# A nanobody against a bacterial UPF0102 protein

A tryptophan, the largest of the amino acids, ends the chain of our target, the bacterial UPF0102 protein H0V09_08110. Beside it lie a helix, a strand and the loop between them, and this is where we find our nanobody. Every structure and every effect on binding here comes from computation, with no experiment behind it.

The target sequence: MTPDGLCHGARELGNDGESAAALYLESRGFRIAARNLRIGRTEVDLVARKRGTLVFCEVKTRRSARLGLPELAVNARKQQRLLRAAAAYLARHPPAGEVRFDVISVVEDDRGHLRVRHIEGAFRPW

The starting nanobody: DVQLQASGGGSVQAGGSLRLSCVASQNVFRGYVAGWYRQVPGSQRERVALIFGSYTQYAGSVEGRFTISRDNAKNSIYLQMNNLKPEDSAVYYCRASNGRDYWGQGTQVTVSS

Predicted complex (target, then binder):
Amino acid sequence: MTPDGLCHGARELGNDGESAAALYLESRGFRIAARNLRIGRTEVDLVARKRGTLVFCEVKTRRSARLGLPELAVNARKQQRLLRAAAAYLARHPPAGEVRFDVISVVEDDRGHLRVRHIEGAFRPW
Amino acid sequence: DVQLQASGGGSVQAGGSLRLSCVASQNVFRGYVAGWYRQVPGSQRERVALIFGSYTQYAGSVEGRFTISRDNAKNSIYLQMNNLKPEDSAVYYCRASNGRDYWGQGTQVTVSS
């Protein structure tokens, strides 16, 4: 029995990947504070909270396990953009506790099912 | 390229106070992680305090005694150090990072008992 509903083209995979990441985080006790947060020319895929920890998440999606695991590193240019966006967010939303930067990998298998992998602290600017 | 200049070190008796300053050559403290580290000869450099937006973090050994702050108009960060102890003696370095690290030259703090 396959799940009904979505046609899984490449563009739909990106949208499904961000939704899968949000659902994963909620199942782990996070509250989603923002999705596709735009600050200037930058965008943060997900902002989430759990027990005072504030997490800025980059979501990476890949189709097919045939390509292997997605590259989970956040390159220097993306790190700079995320840091700038996070600093602006924090100016308006003071954190109650820790601040962290995570990557969530979403891989679509051959049946269209999404597998989620959460990399806590994918980079540490401190 | 980013250059950081640390100052404000000196000698003080235990229980005293000092204020360190770090001035950047560019407006880097908006959007960068900034902080203070210290090093005693023969040891690894350790994080003392950081500031990033409104987020601050302190080493447990200095919490409640040290305060990091930022003045964006002066391109500066500061470390107010109160109730100093001999174990706080070290060279203090400021750091700014946007994914690449930039370090100041350091300023010596000596606390005598």

We number each chain sequentially, without an antibody numbering scheme. Each trial mutates the best nanobody so far, which we call the template, and is compared with it.

## 1. Glycine 99 to histidine

For glycine 99 to histidine, the model expects binding to fall. Gly99, in CDR3, only grazes the target's Gln79 and Leu83. The variant cannot be placed reliably, so crowding by the new ring is only a guess. We keep the template.

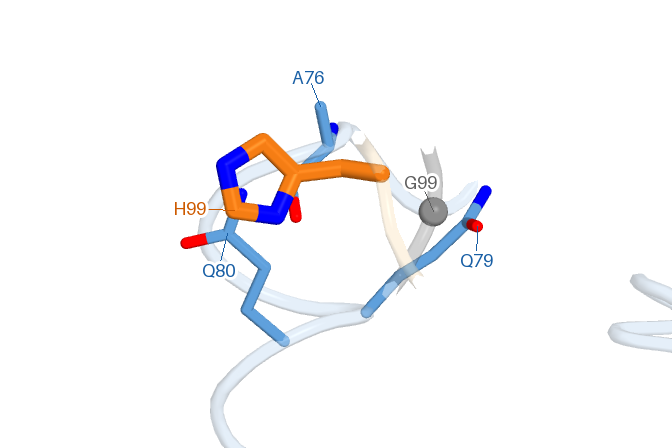
Glycine 99 to histidine, overlaid on the template's pose near target Gln79 and Gln80, with the old side chain gray, the new orange and target residues blue. Here and below, any dashes link polar atoms that lie close in one sampled model; a bond that most other predictions lack is treated as absent in the text.

## 2. Phenylalanine 52 to leucine, tyrosine 55 to asparagine

According to the structural model, phenylalanine 52 to leucine with tyrosine 55 to asparagine decreases binding. In CDR2, Phe52 rests against the target's Leu83, Ala86, Ala87, Leu90, Phe101 and Trp126, while Tyr55 covers its Pro95, Glu98, Val99 and Trp126. With both rings gone, no dependable pose emerges, and we cannot divide the blame. The template stays.

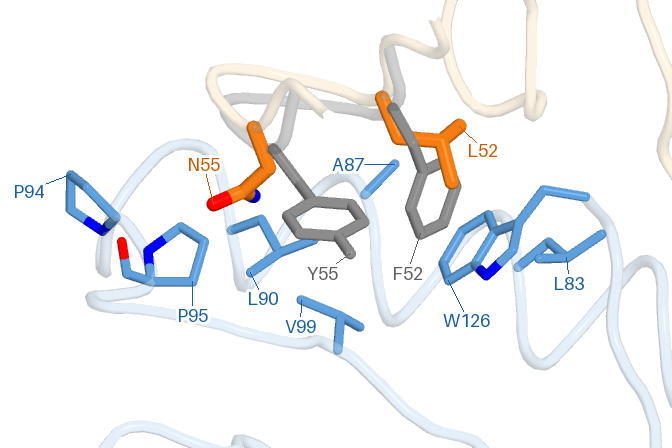
Leu52 and Asn55, overlaid on the template's pose near target Leu90, Val99 and Trp126.

## 3. Serine 97 to threonine, asparagine 98 to leucine

With serine 97 to threonine and asparagine 98 to leucine, the variant is predicted to bind about as well as the template. In CDR3, Thr97 remains peripheral, while Leu98 keeps Asn98's contact with target Gln80, adds a backbone hydrogen bond to it and reaches target Leu83. But the nanobody's Arg95 loses its hydrogen bond to the backbone of target Pro125. Gains and losses may cancel, and neither mutation is kept.

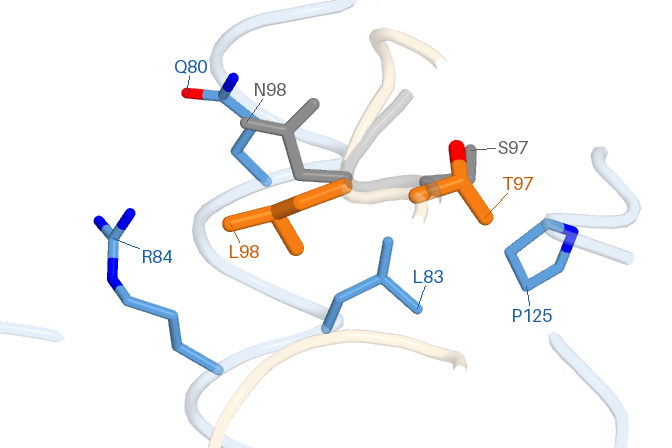
Thr97 and Leu98 with target Gln80, Leu83 and Pro125.

## 4. Glycine 31 to aspartate

The predicted effect of glycine 31 to aspartate on binding is favorable. Gly31, in CDR1, merely brushes the target helix, whereas Asp31 forms a salt bridge with its Arg84. This mutation comes alone, so it earns the credit, probably by pairing opposite charges. It enters the template.

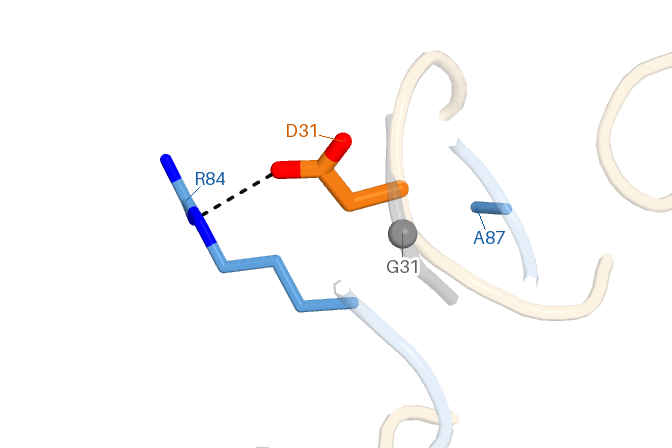
Glycine 31 to aspartate, beside target Arg84 and Ala87.

## 5. Aspartate 31 to isoleucine, valine 33 to tyrosine

For aspartate 31 to isoleucine with valine 33 to tyrosine, the model expects binding to fall sharply. Isoleucine cannot form the salt bridge to target Arg84, and tyrosine may be too large where Val33 meets target Pro125 and Trp126. The pose is too uncertain to confirm either explanation. We discard both.

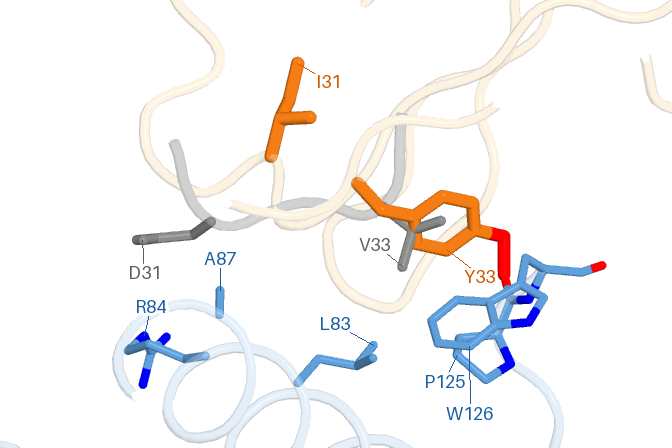
Ile31 and Tyr33 with target Arg84, Pro125 and Trp126.

## 6. Leucine 50 to proline, serine 54 to alanine

According to the structural model, leucine 50 to proline with serine 54 to alanine decreases binding. In CDR2, Leu50 leans on target Trp126, and Ser54 hydrogen-bonds to the backbone of target Leu90. Proline may distort the nanobody's backbone, but without a trustworthy pose that remains conjecture. The template stands.

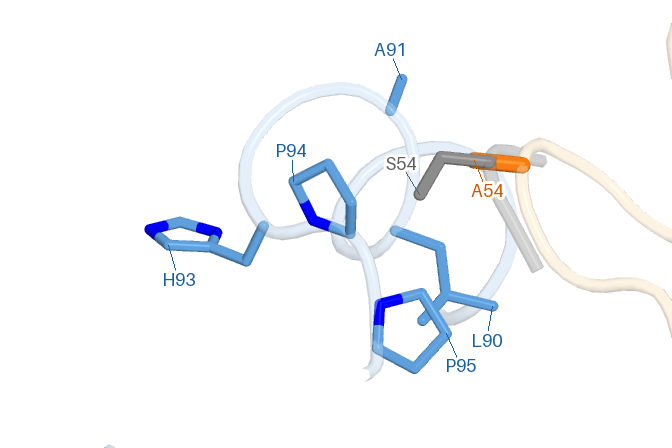
Serine 54 to alanine, near target Leu90 and Pro94.

## 7. Leucine 50 to asparagine, phenylalanine 52 to leucine

With leucine 50 to asparagine and phenylalanine 52 to leucine, the variant is predicted to bind far better than the template. Asn50 still touches target Trp126. Leu52 keeps the target's Ala87, Leu90 and Trp126 but gives up Leu83, Ala86 and Phe101. Meanwhile the nanobody's Val33 reaches target Leu83, its Gln57 replaces its Arg47 against Trp126, and its Asn98 gains a backbone hydrogen bond with target Gln80.

Less bulk may let the surrounding residues settle closer. Leu52 also appeared in the unsuccessful trial 2, so context matters and the credit belongs to the pair. Both enter the template.

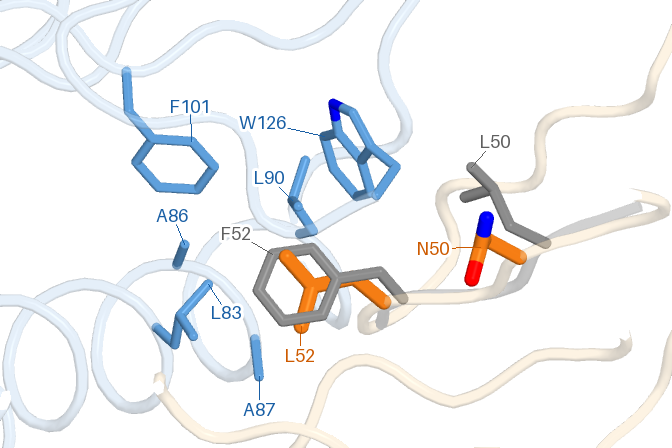
Asn50 and Leu52 with target Ala87, Leu90 and Trp126.

## 8. Serine 54 to tryptophan, asparagine 98 to leucine

The predicted effect of serine 54 to tryptophan with asparagine 98 to leucine is strongly detrimental. Trp54 trades serine's contacts with target Leu90 and Pro94 for Ala91, while Leu98 spreads across target Gln80, Leu83 and Arg84. Leu98 was tolerated in trial 3, so suspicion falls on the bulky tryptophan, although the template has since changed. Neither is kept.

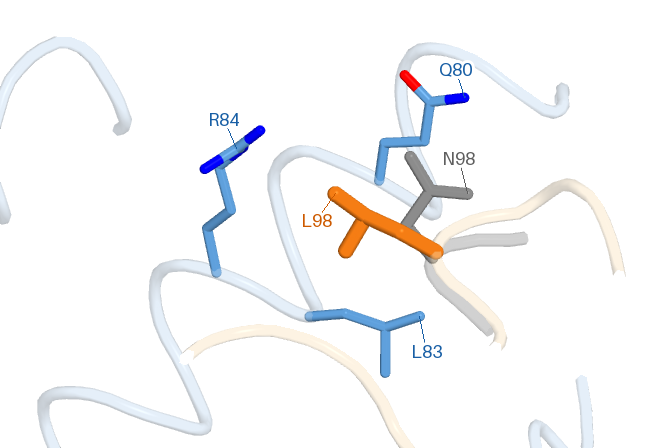
Asparagine 98 to leucine, beside target Gln80, Leu83 and Arg84.

## 9. Serine 54 to glycine

For serine 54 to glycine, the model expects binding to hold roughly steady. Gly54 loses the contact with target Pro94 but hydrogen-bonds to target Leu90, backbone to backbone. The serine side chain therefore seems dispensable. With no clear gain, the template keeps Ser54.

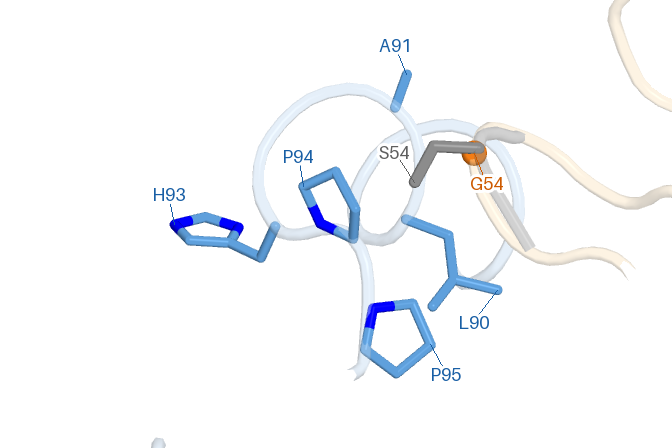
Serine 54 to glycine, near target Leu90 and Pro94.

## 10. Leucine 52 to phenylalanine, tyrosine 55 to arginine

According to the structural model, leucine 52 to phenylalanine with tyrosine 55 to arginine greatly decreases binding. Phe52 regains target Leu83 and Ala86, but the nanobody's Val33 loses Leu83, Asn50 loses Trp126, and Ser54 loses its hydrogen bond. In this template Tyr55 also touches target Leu90 and hydrogen-bonds to Glu98. Arg55 retains only Val99 and Trp126, forming no salt bridge with that glutamate. A flexible, charged chain seems a poor substitute for the ring. We drop both.

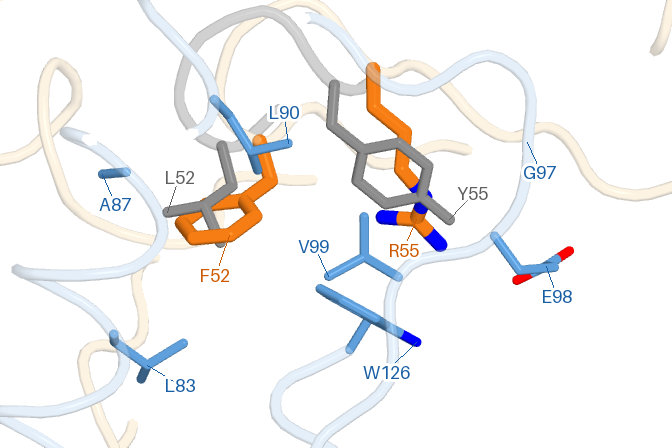
Phe52 and Arg55 with target Leu90, Glu98, Val99 and Trp126.

## 11. Arginine 30 to tryptophan, valine 33 to glutamate

With arginine 30 to tryptophan and valine 33 to glutamate, the variant is predicted to bind far worse than the template. Either residue at position 30 only skims target Ala87. Glu33 keeps target Pro125 and Trp126 but loses Leu83. The nanobody's Leu52 slips off Trp126, although its Arg47 and Gln57 make new interactions there. A charge among nonpolar neighbors is the likelier problem. The template is unchanged.

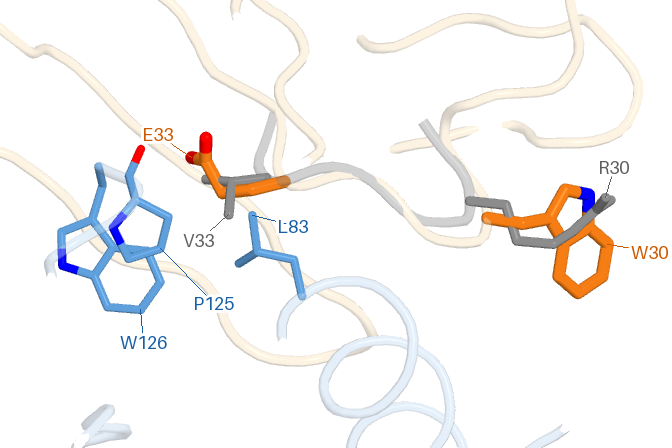
Trp30 and Glu33, with target Leu83, Pro125 and Trp126 drawn.

## 12. Asparagine 50 to methionine, tyrosine 55 to phenylalanine

The predicted effect of asparagine 50 to methionine with tyrosine 55 to phenylalanine is strongly detrimental. Phe55 covers much the same surface but lacks the hydroxyl for hydrogen bonding to target Glu98. Met50 touches target Trp126, while the nanobody's Leu52 and Gln57 lose it. Its Arg47 moves onto Trp126, close to the like charge of target Arg124. Either mutation could be responsible, and neither is kept.

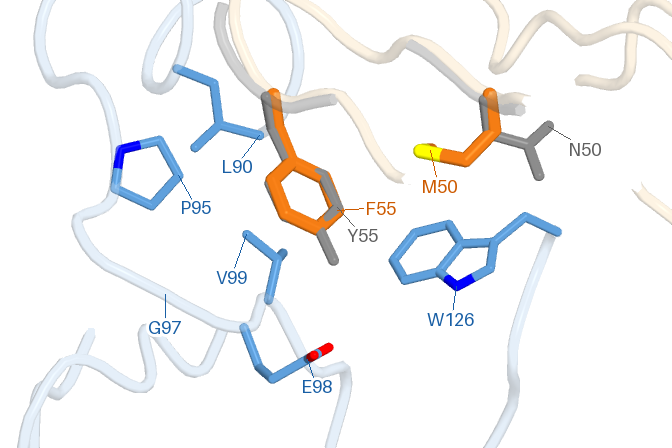
Met50 and Phe55 with target Glu98, Val99 and Trp126.

## 13. Leucine 52 to phenylalanine, tyrosine 55 to asparagine

For leucine 52 to phenylalanine with tyrosine 55 to asparagine, the model expects binding to fall steeply. Phe52 again extends along the target helix, but Asn55 only grazes target Gly97 and Val99. It appears too short to replace tyrosine's broad contact, which would also fit trial 2. We retain the template.

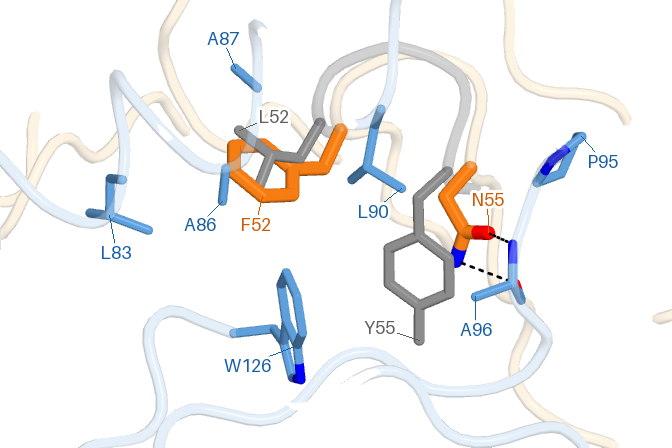
Phe52 and Asn55 with target Leu83, Leu90, Pro95 and Trp126.

## 14. Serine 54 to glycine, glutamine 57 to asparagine

According to the structural model, serine 54 to glycine with glutamine 57 to asparagine increases binding. Gly54 again bonds to the backbone of target Leu90, and Asn57, in CDR2, touches target Trp126 as glutamine did. Glycine alone was neutral, which points to the shorter amide or to the combination, though the contacts do not show why. Both enter the template.

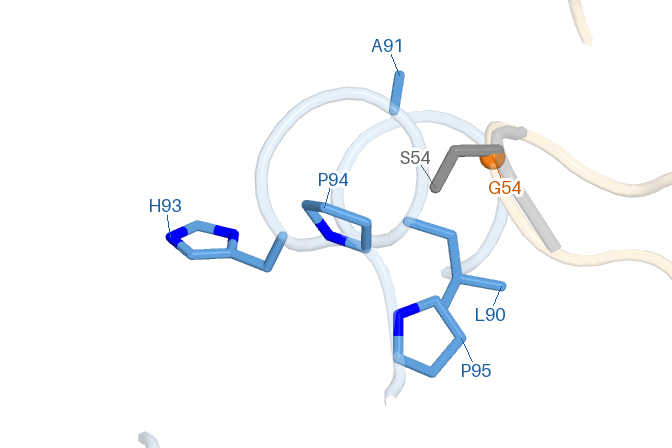
Serine 54 to glycine, beside target Leu90 and Ala91.

## 15. Valine 28 to isoleucine

With valine 28 to isoleucine, the variant is predicted to bind about as well as the template. Neither side chain at this CDR1 position makes lasting contact with the target, which probably explains the indifference. Val28 stays.

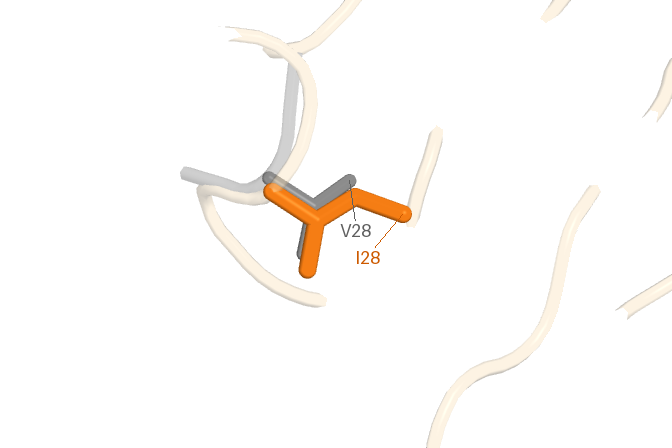
Valine 28 to isoleucine, with no target residue near enough to draw.

## 16. Asparagine 50 to leucine, asparagine 98 to histidine

The predicted effect of asparagine 50 to leucine with asparagine 98 to histidine is strongly detrimental. His98 hydrogen-bonds to the backbone of target Gln80, and Leu50 still touches target Trp126. Yet the nanobody's Leu52 loses Trp126, and its framework Tyr37 loses a hydrogen bond to that residue's backbone. As with methionine, a larger residue at 50 may displace its neighbors, though His98 could contribute. We keep neither.

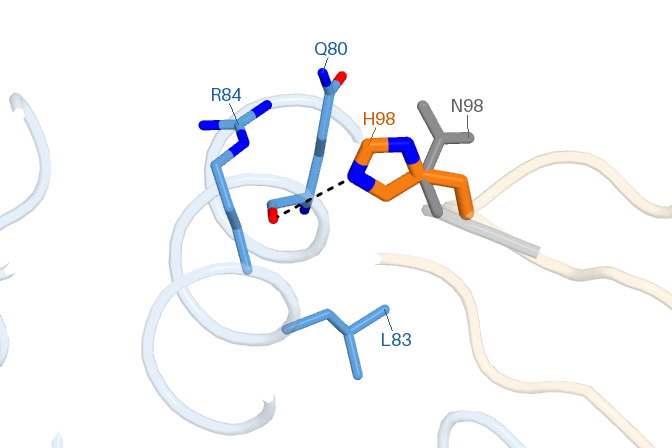
Asparagine 98 to histidine, near target Gln80, Leu83 and Arg84.

## What this target wants

The best design comes from trial 14 and is predicted, with a confident interface, to bind far better than the start. It carries Asp31, Asn50, Leu52, Gly54 and Asn57.

Its sequence: DVQLQASGGGSVQAGGSLRLSCVASQNVFRDYVAGWYRQVPGSQRERVANILGGYTNYAGSVEGRFTISRDNAKNSIYLQMNNLKPEDSAVYYCRASNGRDYWGQGTQVTVSS

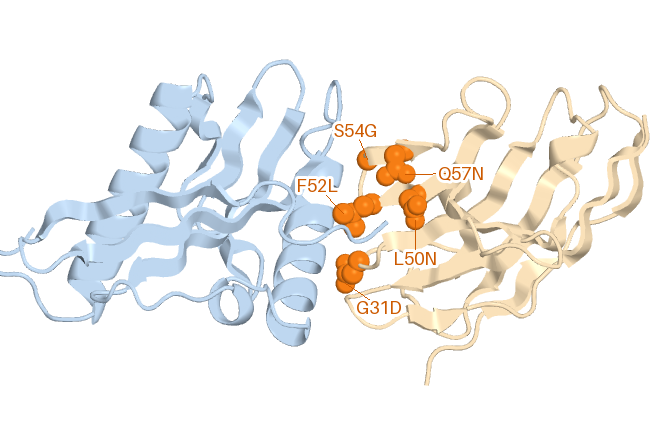
The final complex, with the target pale blue, the nanobody pale orange and the changed side chains as orange spheres.

The predictions favor surrounding target Trp126 with modestly sized side chains: valine at 33, leucine at 52, and asparagine at 50 and 57, supported by framework Tyr37 and Arg47. They favor tyrosine at 55, spanning the target's Leu90, Pro95, Glu98 and Val99, and glycine or serine at 54, bonded to the backbone of Leu90. In CDR3, Arg95 holds the backbone of target Pro125 and Asn98 rests on Gln80. Aspartate at 31 helps when introduced, although its salt bridge to target Arg84 is not among the final design's main contacts.

They disfavor histidine at 99, bulk or charge at 33, larger residues at 50 and 54, and replacing Tyr55. Apart from the histidine, these warnings rest on paired mutations, so they are inferences. Throughout, a side chain's fit with its neighbors seems to matter more than how much of the target it touches.